The site on this Haemophilus tetratricopeptide repeat protein posed a problem of mixed chemistry. Its helices set aromatic and aliphatic side chains beside amides, carboxylates and lysines, so a binder had to cover nonpolar surface while leaving the polar groups either paired or solvated.

Target sequence: SFQSTAWADTLEQQFQQGLTAYEQSDYQTAFKLWLPVAEQGYAEAKFNLSVMYAKGQGVKQDDVEAVKWYRKAAEQGVANAQVILGFSYLLGKGVQVNKSLAKEWFGKACD

Starting minibinder, 79 residues: MKIDLEEFRKKLKEIKKESEKIDEDDEEELDKFFDEVDDVIIDLSHPAGIIKNRGGDSKKTIEMSEIIDELLPIVKKLL

Co-folded model of the target and the binder:
């Protein structure tokens, strides 16, 4: 309804504010803006958080946290996350090495 | 920080050439190669990079489908 649509527009606006902050290298602000957006289901915000953890942008670098967020985005069909999650399993970054899961995620990214 | 599309395509060509010279029996060399590919994809899989999940400005962006079509066959062959 109208309330749900207004809520969705607000999520999009907050996501865009995070992008503006990120492009200015204000990583702390970008992370603070994207975290609640991601927790509310916004797939691209989940992916952006995962990249920030992987690179240590605005947060301490942490491959385990990065994989947790990559997986959440990958489960929503974000191809970038699916590919990177595949590499995470291939290389043992934040998860135990598992070549079969790596191949599965690479395959899903191709779908 | 923004990444030049020409610089990305140059890196892609370098990755392809590197893949042809890898000793597939050298697990450490393979791991380093896969780690390099992963790092490139992460660097470009933005918000700071030029890769879009789907769609975008064709002159200013790289679509993930292009990455998948160009890099994953190489990775799968070496697996």
């Amino acid at each position: 309804s109208f309330q749900s649509t207004a809520w969705a527009d607000t999520l999009e606006q907050q996501f865009q504010q995070g992008l503006t902050a990120y492009e200015q290298s204000d990583y702390q602000t970008a992370f603070k803006l994207w975290l609640p957006v991601a927790e509310q289901g916004y797939a691209e915000a989940k992916f952006n958080l995962s990249v920030m953890y992987a690179k240590g942008q605005g947060v301490k670098q942490d491959d385990v946290e990065a994989v947790k967020w990559y997986r959440k985005a990958a489960e929503q069909g974000v191809a970038n996350a699916q590919v990177i999650l595949g590499f995470s399993y291939l290389l043992g970054k934040g998860v135990q090495v598992n070549k079969s899961l790596a191949k599965e995620w690479f395959g899903k990214a191709c779908d | 920080m923004k990444i030049d599309l020409e610089e990305f395509r140059k890196k892609l060509k370098e990755i392809k050439k590197e893949s042809e010279k890898i000793d597939e029996d050298d697990e450490e060399e393979l791991d380093k190669f896969f780690d390099e590919v992963d790092d490139v994809i992460i660097d470009l899989s933005h918000p700071a990079g030029i890769i879009k999940n789907r769609g975008g400005d064709s002159k200013k962006t790289i679509e993930m489908s292009e990455i998948i079509d160009e890099l994953l066959p190489i990775v799968k062959k070496l697996l």

All structures and binding outcomes described here were computational estimates, and none was measured.

The starting binder engaged the target mainly through its second and third helices. Helix 2 stretched from target Leu90 and Leu91 past Phe87 to Tyr22, forming salt bridges with target Lys93 and Lys55. Helix 3 and the terminal loop covered target Val83 and Phe106. Each trial applied a pair of swaps to the template, meaning the best design at that point. Swapped residues always belonged to the binder, and their contact partners to the target.

In trial 1, with Met64Val and Leu72Ala in place, the binder was predicted to underperform the template by a wide margin. Met64 had reached target Ala79, Asn80 and Val83, whereas valine reached only Ala79, and Ala72 gave up the contact with target Phe106. The pose also shifted. Shortening both side chains probably left helix 3 poorly seated, and the swaps were discarded.

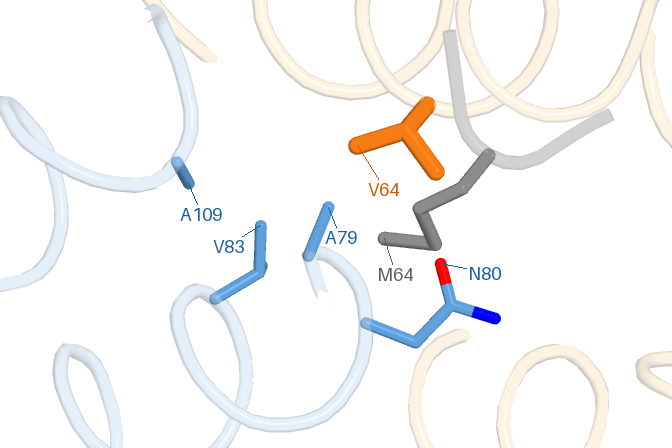
Met64Val near target Ala79, Asn80, Val83 and Ala109, with the old side chain gray, the new one orange and target residues blue. Each close-up shows one of several predicted models, with close polar atoms joined by dashes; some don't hold up in repeat predictions, and the text doesn't count them.

Benchmarked against the template, the His46Phe and Leu79Ile variant of trial 2 ranked about equally for predicted binding. Phe46 lost the histidine's contact with target Tyr22 and only grazed Phe47. Ile79 preserved the leucine's contacts with target Leu90, Lys103 and Phe106 and added a backbone hydrogen bond to Lys103. Gains and losses elsewhere may have cancelled, and the template stayed unchanged.

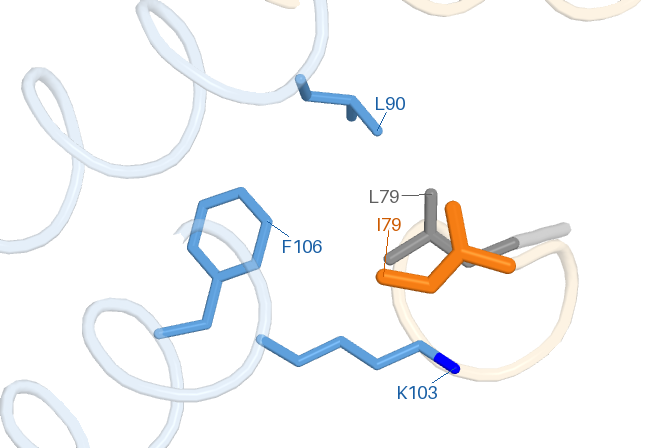
Leu79Ile beside target Leu90, Lys103 and Phe106.

For Asp39Ala with Pro47Leu, in trial 3, computed affinity was similar to the template's. Ala39 surrendered a salt bridge to target Lys93, and Leu47 kept none of the proline's contacts with target Tyr22, Trp34 and Asn48. In a shifted pose, however, binder His46 hydrogen-bonded to target Tyr22 and binder Ile50 rested against the same residue, which may have compensated. Neither swap was kept.

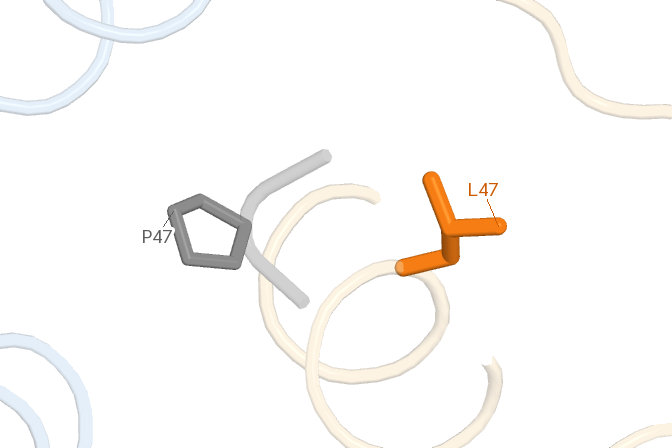
Pro47Leu, with the old binder laid onto the new pose and no target residue close enough to draw.

When Phe34Thr and Ile68Ser were included in trial 4, the binder was expected to fall far below the template. Phe34 had covered target Leu90 and Leu91, while Ile68 had lain against Val83, Ala109 and Cys110. The variant could not be placed reliably, so its contacts were unknown. Small hydroxyl-bearing side chains plausibly removed too much nonpolar surface from both helices at once, and the pair was rejected.

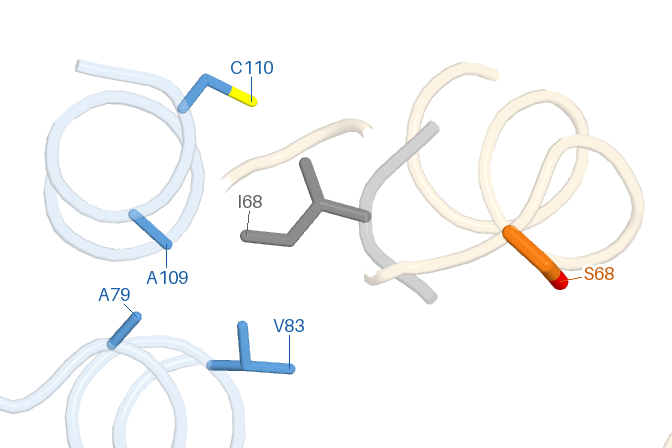
Ile68Ser laid onto the earlier design's pose, near target Ala79, Val83, Ala109 and Cys110.

With Ser45Ala and Pro47Glu in place, the trial 5 binder appeared far weaker than the template in the prediction. Ser45 had touched target Phe47 and Asn80, and Pro47 had nestled among Tyr22, Trp34 and Asn48. No dependable pose emerged, and the template stood. Since leucine had been tolerated at position 47, a carboxylate near aromatic rings was a likelier liability than the loss of proline itself.

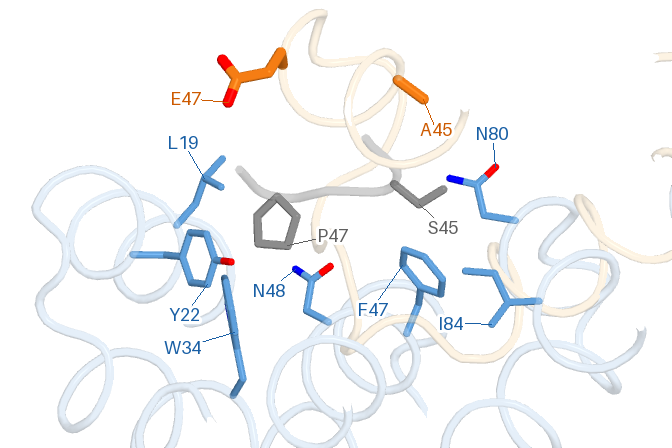
Pro47Glu and Ser45Ala laid onto the earlier design's pose, near target Tyr22, Trp34, Phe47, Asn48 and Asn80.

Set against the template, the Asp35Ser and His46Phe variant of trial 6 ranked higher for predicted binding. Position 35 exchanged a salt bridge with target Lys93 for contact with Leu91, and Phe46 left Tyr22 to brush target Phe47 and Val51. The pose moved, giving binder Ser45 and Ala48 backbone hydrogen bonds to target Lys55 and Asn48, respectively. His46Phe had brought no gain with its partner in trial 2, suggesting a role for Ser35 or for the combination. This variant became the template.

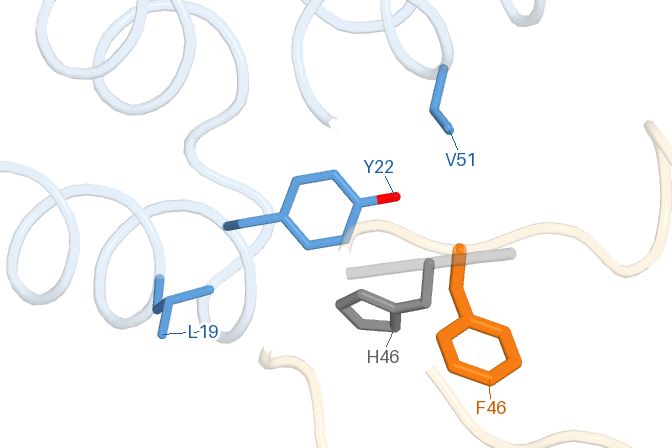
His46Phe with target Leu19, Tyr22 and Val51.

Trial 7 combined Phe34Leu and Leu72Gln, and modelled affinity was lower than the template's. Leu34 retained contact with target Leu90 and added Phe87. Gln72 stayed against target Phe106 and hydrogen-bonded to its backbone, but traded Val83 for Cys110 as the pose shifted. That bond may not have repaid the cost of removing an amide from water, although the lost ring at position 34 could also have mattered. Both swaps were dropped.

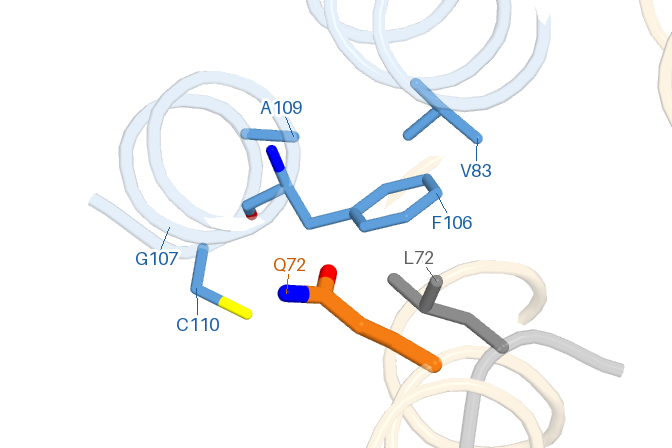
Leu72Gln among target Val83, Phe106, Gly107, Ala109 and Cys110.

Carrying Phe46Tyr and Ala48Gln in trial 8, the binder was expected to track the template closely. Tyrosine skimmed target Phe47 and Val51 just as phenylalanine had. Gln48 lay against target Phe47 instead of Glu44 and preserved the backbone hydrogen bond to Asn48. The added polar groups seemed to be accommodated without benefit, and the template was retained.

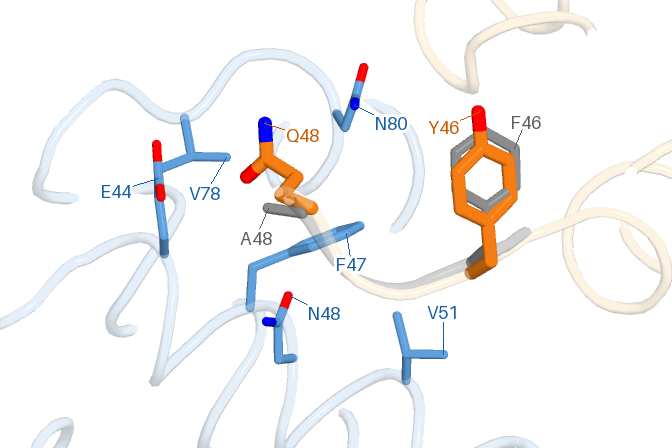
Ala48Gln and Phe46Tyr near target Glu44, Phe47, Asn48 and Val51.

With Leu72Ala and Leu79Ile in place for trial 9, the binder was predicted to underperform the template. Ala72 lost target Val83 and Phe106 and made only a glancing contact with Cys110, while Ile79 kept the partners leucine had. Truncation at position 72 was therefore the more likely cause, consistent with trial 1. The variant was set aside.

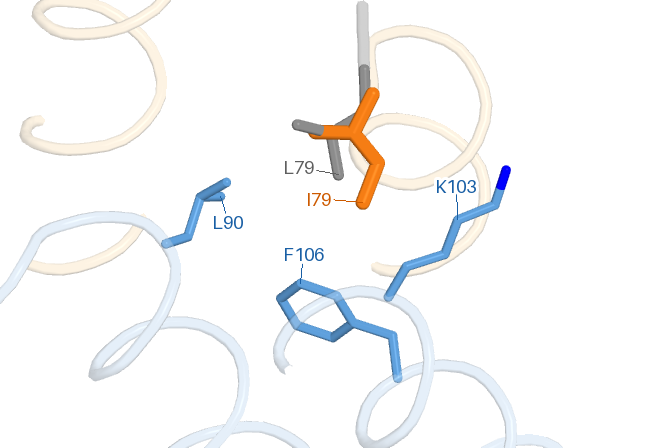
Leu79Ile with target Leu90, Lys103 and Phe106.

Compared with the template, the Phe34Tyr and Ile68Val variant of trial 10 ranked lower for computed binding. Tyr34 still met target Leu90, but Val68 scarcely reached Asn80 and Val83, where isoleucine had been seated. Losing a single carbon may have loosened helix 3, or the new hydroxyl may have been unwelcome beside a leucine. Neither swap advanced.

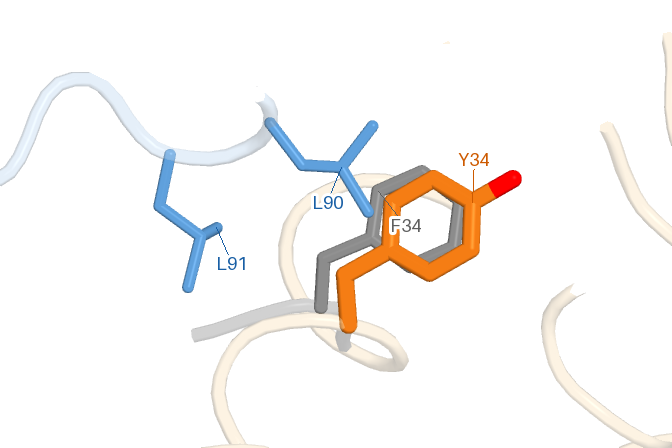
Phe34Tyr next to target Leu90 and Leu91.

For Ile42Leu with Ser45Arg, in trial 11, predicted affinity was lower than the template's. Ile42 had lightly touched target Lys55, Tyr70 and Ile84, whereas leucine settled against Lys55. Arg45 kept the backbone hydrogen bond to Lys55, extended across target Val51, Tyr70 and Ile84, and hydrogen-bonded to Tyr70. These added contacts did not explain the decline, although binder Ile41 lost target Ile84 and partly burying a charge can be costly. The template stood.

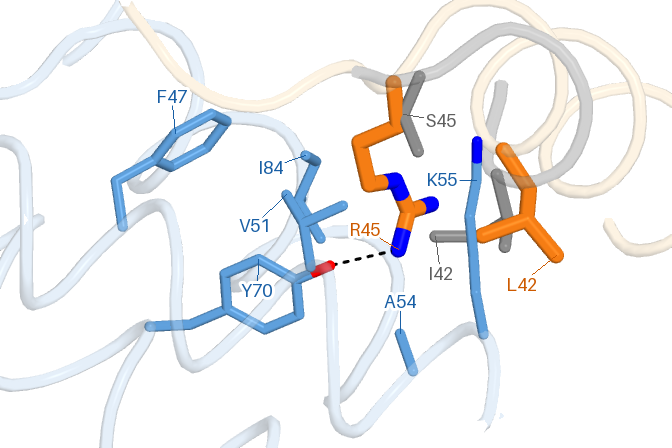
Ser45Arg and Ile42Leu near target Val51, Lys55, Tyr70 and Ile84.

When Ala48Glu and Leu79Gln were included in trial 12, the binder was expected to trail the template by a large margin. No trustworthy pose was obtained. Ala48 had adjoined target Glu44, so glutamate there risked charge repulsion, while glutamine replaced a hydrophobic side chain that had rested against target Leu90, Lys103 and Phe106. Either change could have been responsible, and both were rejected.

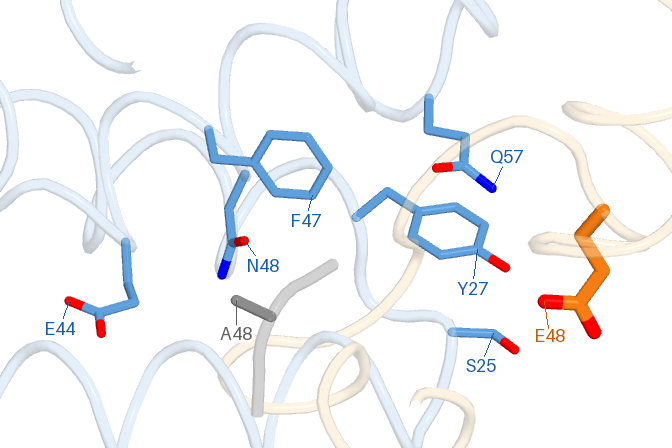
Ala48Glu laid onto the earlier design's pose, near target Tyr27, Glu44, Phe47 and Asn48.

In trial 13, with Gly49His and Ser65Gln in place, the binder was predicted to outbind the template. Gly49 had only grazed target Leu19, but histidine lay against Glu44 and Phe47 and hydrogen-bonded to Asn48 and the Glu44 backbone. Gln65 turned a marginal contact with target Asn80 into a hydrogen bond. The pose shifted, drawing binder Pro47 away from target Tyr22 and Trp34. Longer polar side chains seemed to suit this amide-rich region, and the variant became the template.

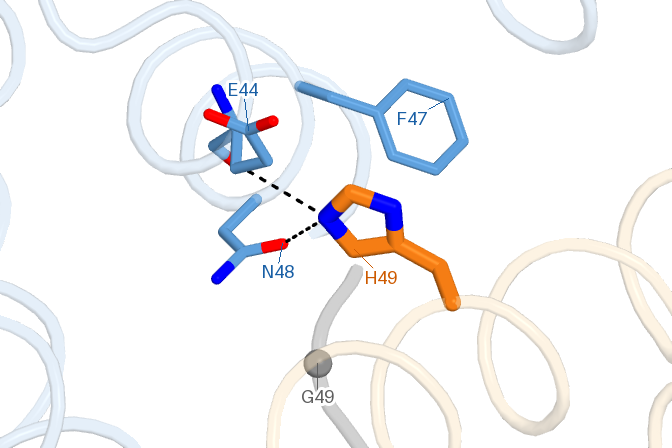
Gly49His with target Glu44, Phe47 and Asn48, the old binder laid onto the new pose.

Benchmarked against this template, the Asp38Asn and Ile41Val variant of trial 14 ranked about equally for modelled binding. Asn38 lost the salt bridge to target Lys93 but remained against Phe87 and Leu91. Val41 met target Ile84 in place of Val83 and Phe87. The charge at position 38 thus seemed dispensable in this pairing, and the swaps were not carried forward.

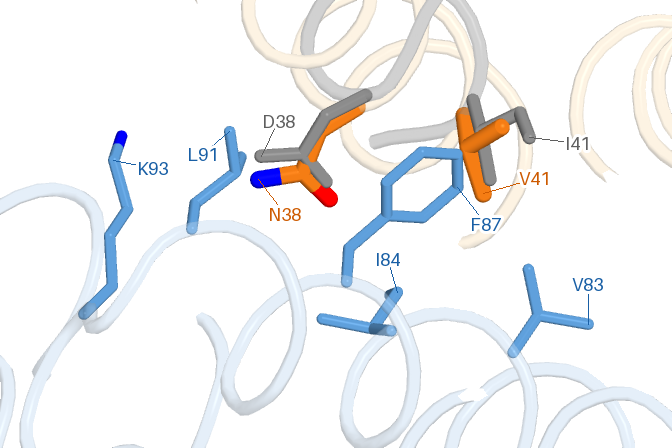
Asp38Asn and Ile41Val beside target Val83, Ile84, Phe87, Leu91 and Lys93.

Trial 15 paired Glu36Arg with Ser45Ala, and computed affinity was higher than the template's. Position 36 had no persistent target contact before or after, and alanine touched target Asn80 as serine had, so the contacts offered no explanation. Alanine's preference for helices, or reduced repulsion along the binder's acidic helix 2, might have contributed. Both swaps entered the template, and the result added to the suspicion that Pro47Glu had been the liability in trial 5.

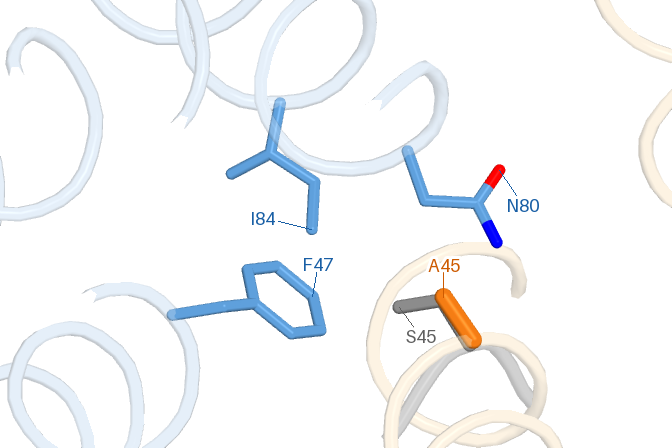
Ser45Ala near target Phe47, Asn80 and Ile84.

Carrying Asp31Leu and Phe46Val in trial 16, the binder was expected to underperform the template. Position 31 remained at the fringe of target Leu91. Phe46 had by now settled among target Tyr22, Phe47, Asn48 and Val51, and valine failed to reach Phe47. Binder His49 also lost its bond to the target Glu44 backbone. A smaller, beta-branched residue probably suited this helical position less well, and the variant was discarded.

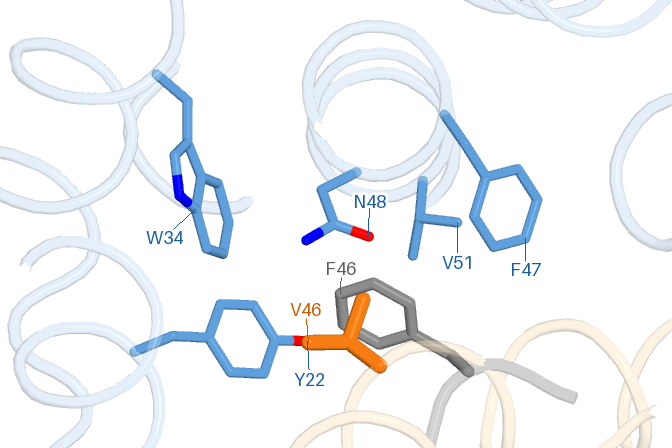
Phe46Val among target Tyr22, Trp34, Phe47, Asn48 and Val51.

With Asn53Leu and Gln65Glu in place, the trial 17 binder appeared weaker than the template in the model. Asn53 had touched target Phe15 and made a backbone hydrogen bond to Gln16, whereas leucine lay against the charged Glu44. Glu65 lost the hydrogen bond to target Asn80, perhaps because a carboxylate cannot act as a donor. Neutral amides seemed preferable at one or both positions, and the template kept them.

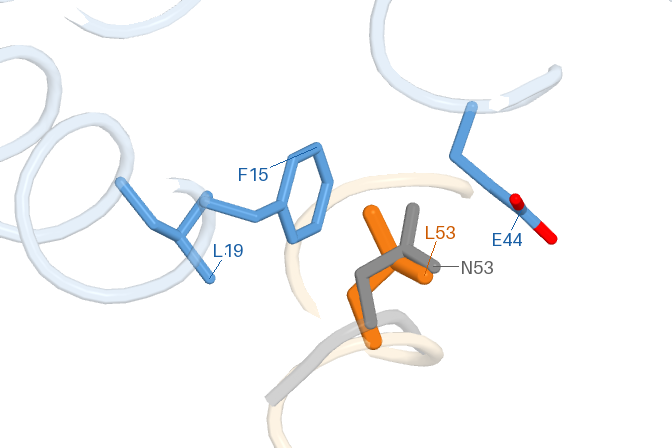
Asn53Leu with target Phe15, Leu19 and Glu44.

Set against the template, the Ile50Phe and Leu79Ile variant of trial 18 ranked higher for predicted binding. Ile50 had reached only target Leu19, while phenylalanine spanned Leu19, Tyr22 and Glu23. Ile79 retained the leucine's partners. Nearby hydrogen bonds rearranged, with binder His49 exchanging target Asn48 for Asn80 and binder Asn53 gaining target Glu44. Broader coverage by the ring was a plausible cause, although it was not tested alone. Both swaps were adopted.

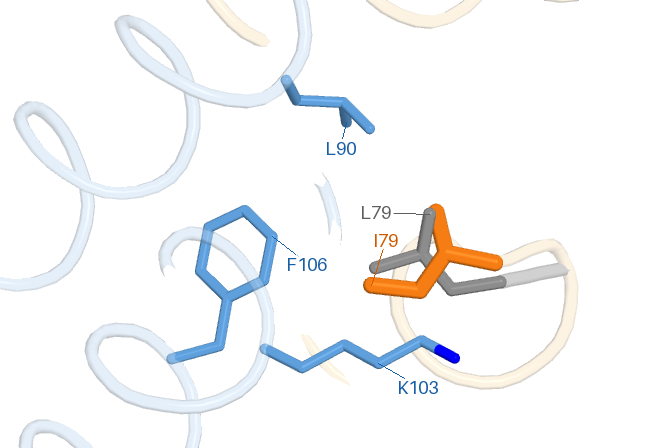
Leu79Ile alongside target Leu90, Lys103 and Phe106.

The trial 18 variant was the best design overall, with predicted binding far above that of the start. It carried Asp35Ser, Glu36Arg, Ser45Ala, His46Phe, Gly49His, Ile50Phe, Ser65Gln and Leu79Ile.

Final sequence: MKIDLEEFRKKLKEIKKESEKIDEDDEEELDKFFSRVDDVIIDLAFPAHFIKNRGGDSKKTIEMQEIIDELLPIVKKLI

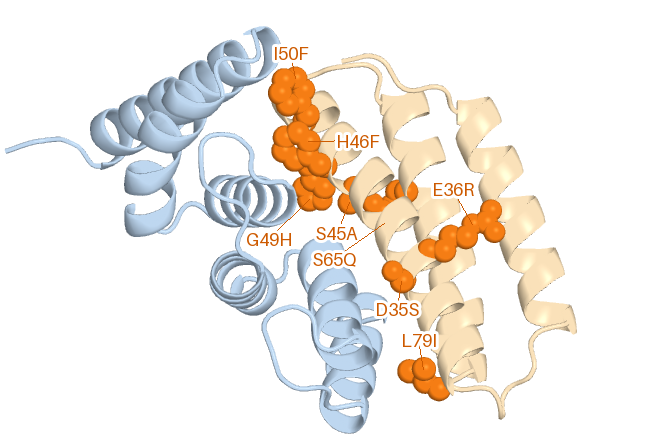
The whole final complex, with the target pale blue, the binder pale orange and side chains that differ from the start as orange spheres.

Taken together, the predictions favored hydrophobic cover on both sides of a hydrogen-bonded center. On one side, binder Phe34, Val37, Ile41, Leu72, Val75 and a leucine or isoleucine at position 79 covered target Val83, Phe87, Leu90, Leu91 and Phe106. On the other, aromatic rings at binder positions 46 and 50 met target Leu19, Tyr22 and Val51. Between them, binder His49, Asn53 and Gln65 supplied polar partners for target Glu44 and Asn80, alongside a small residue at position 45. Binder Asp38, Asp43 and Arg54 formed salt bridges with target Lys93, Lys55 and Glu23, respectively, although individual bridges to Lys93 appeared expendable.

Because swaps came in pairs, the liabilities remained inferences. The predictions disfavored designs that shortened the hydrophobic side chains at binder positions 34, 64, 68 and 72, or made those at 34, 68, 72 and 79 more polar. They also argued against arginine at 45, valine at 46, leucine at 53, and glutamate at 47, 48 or 65.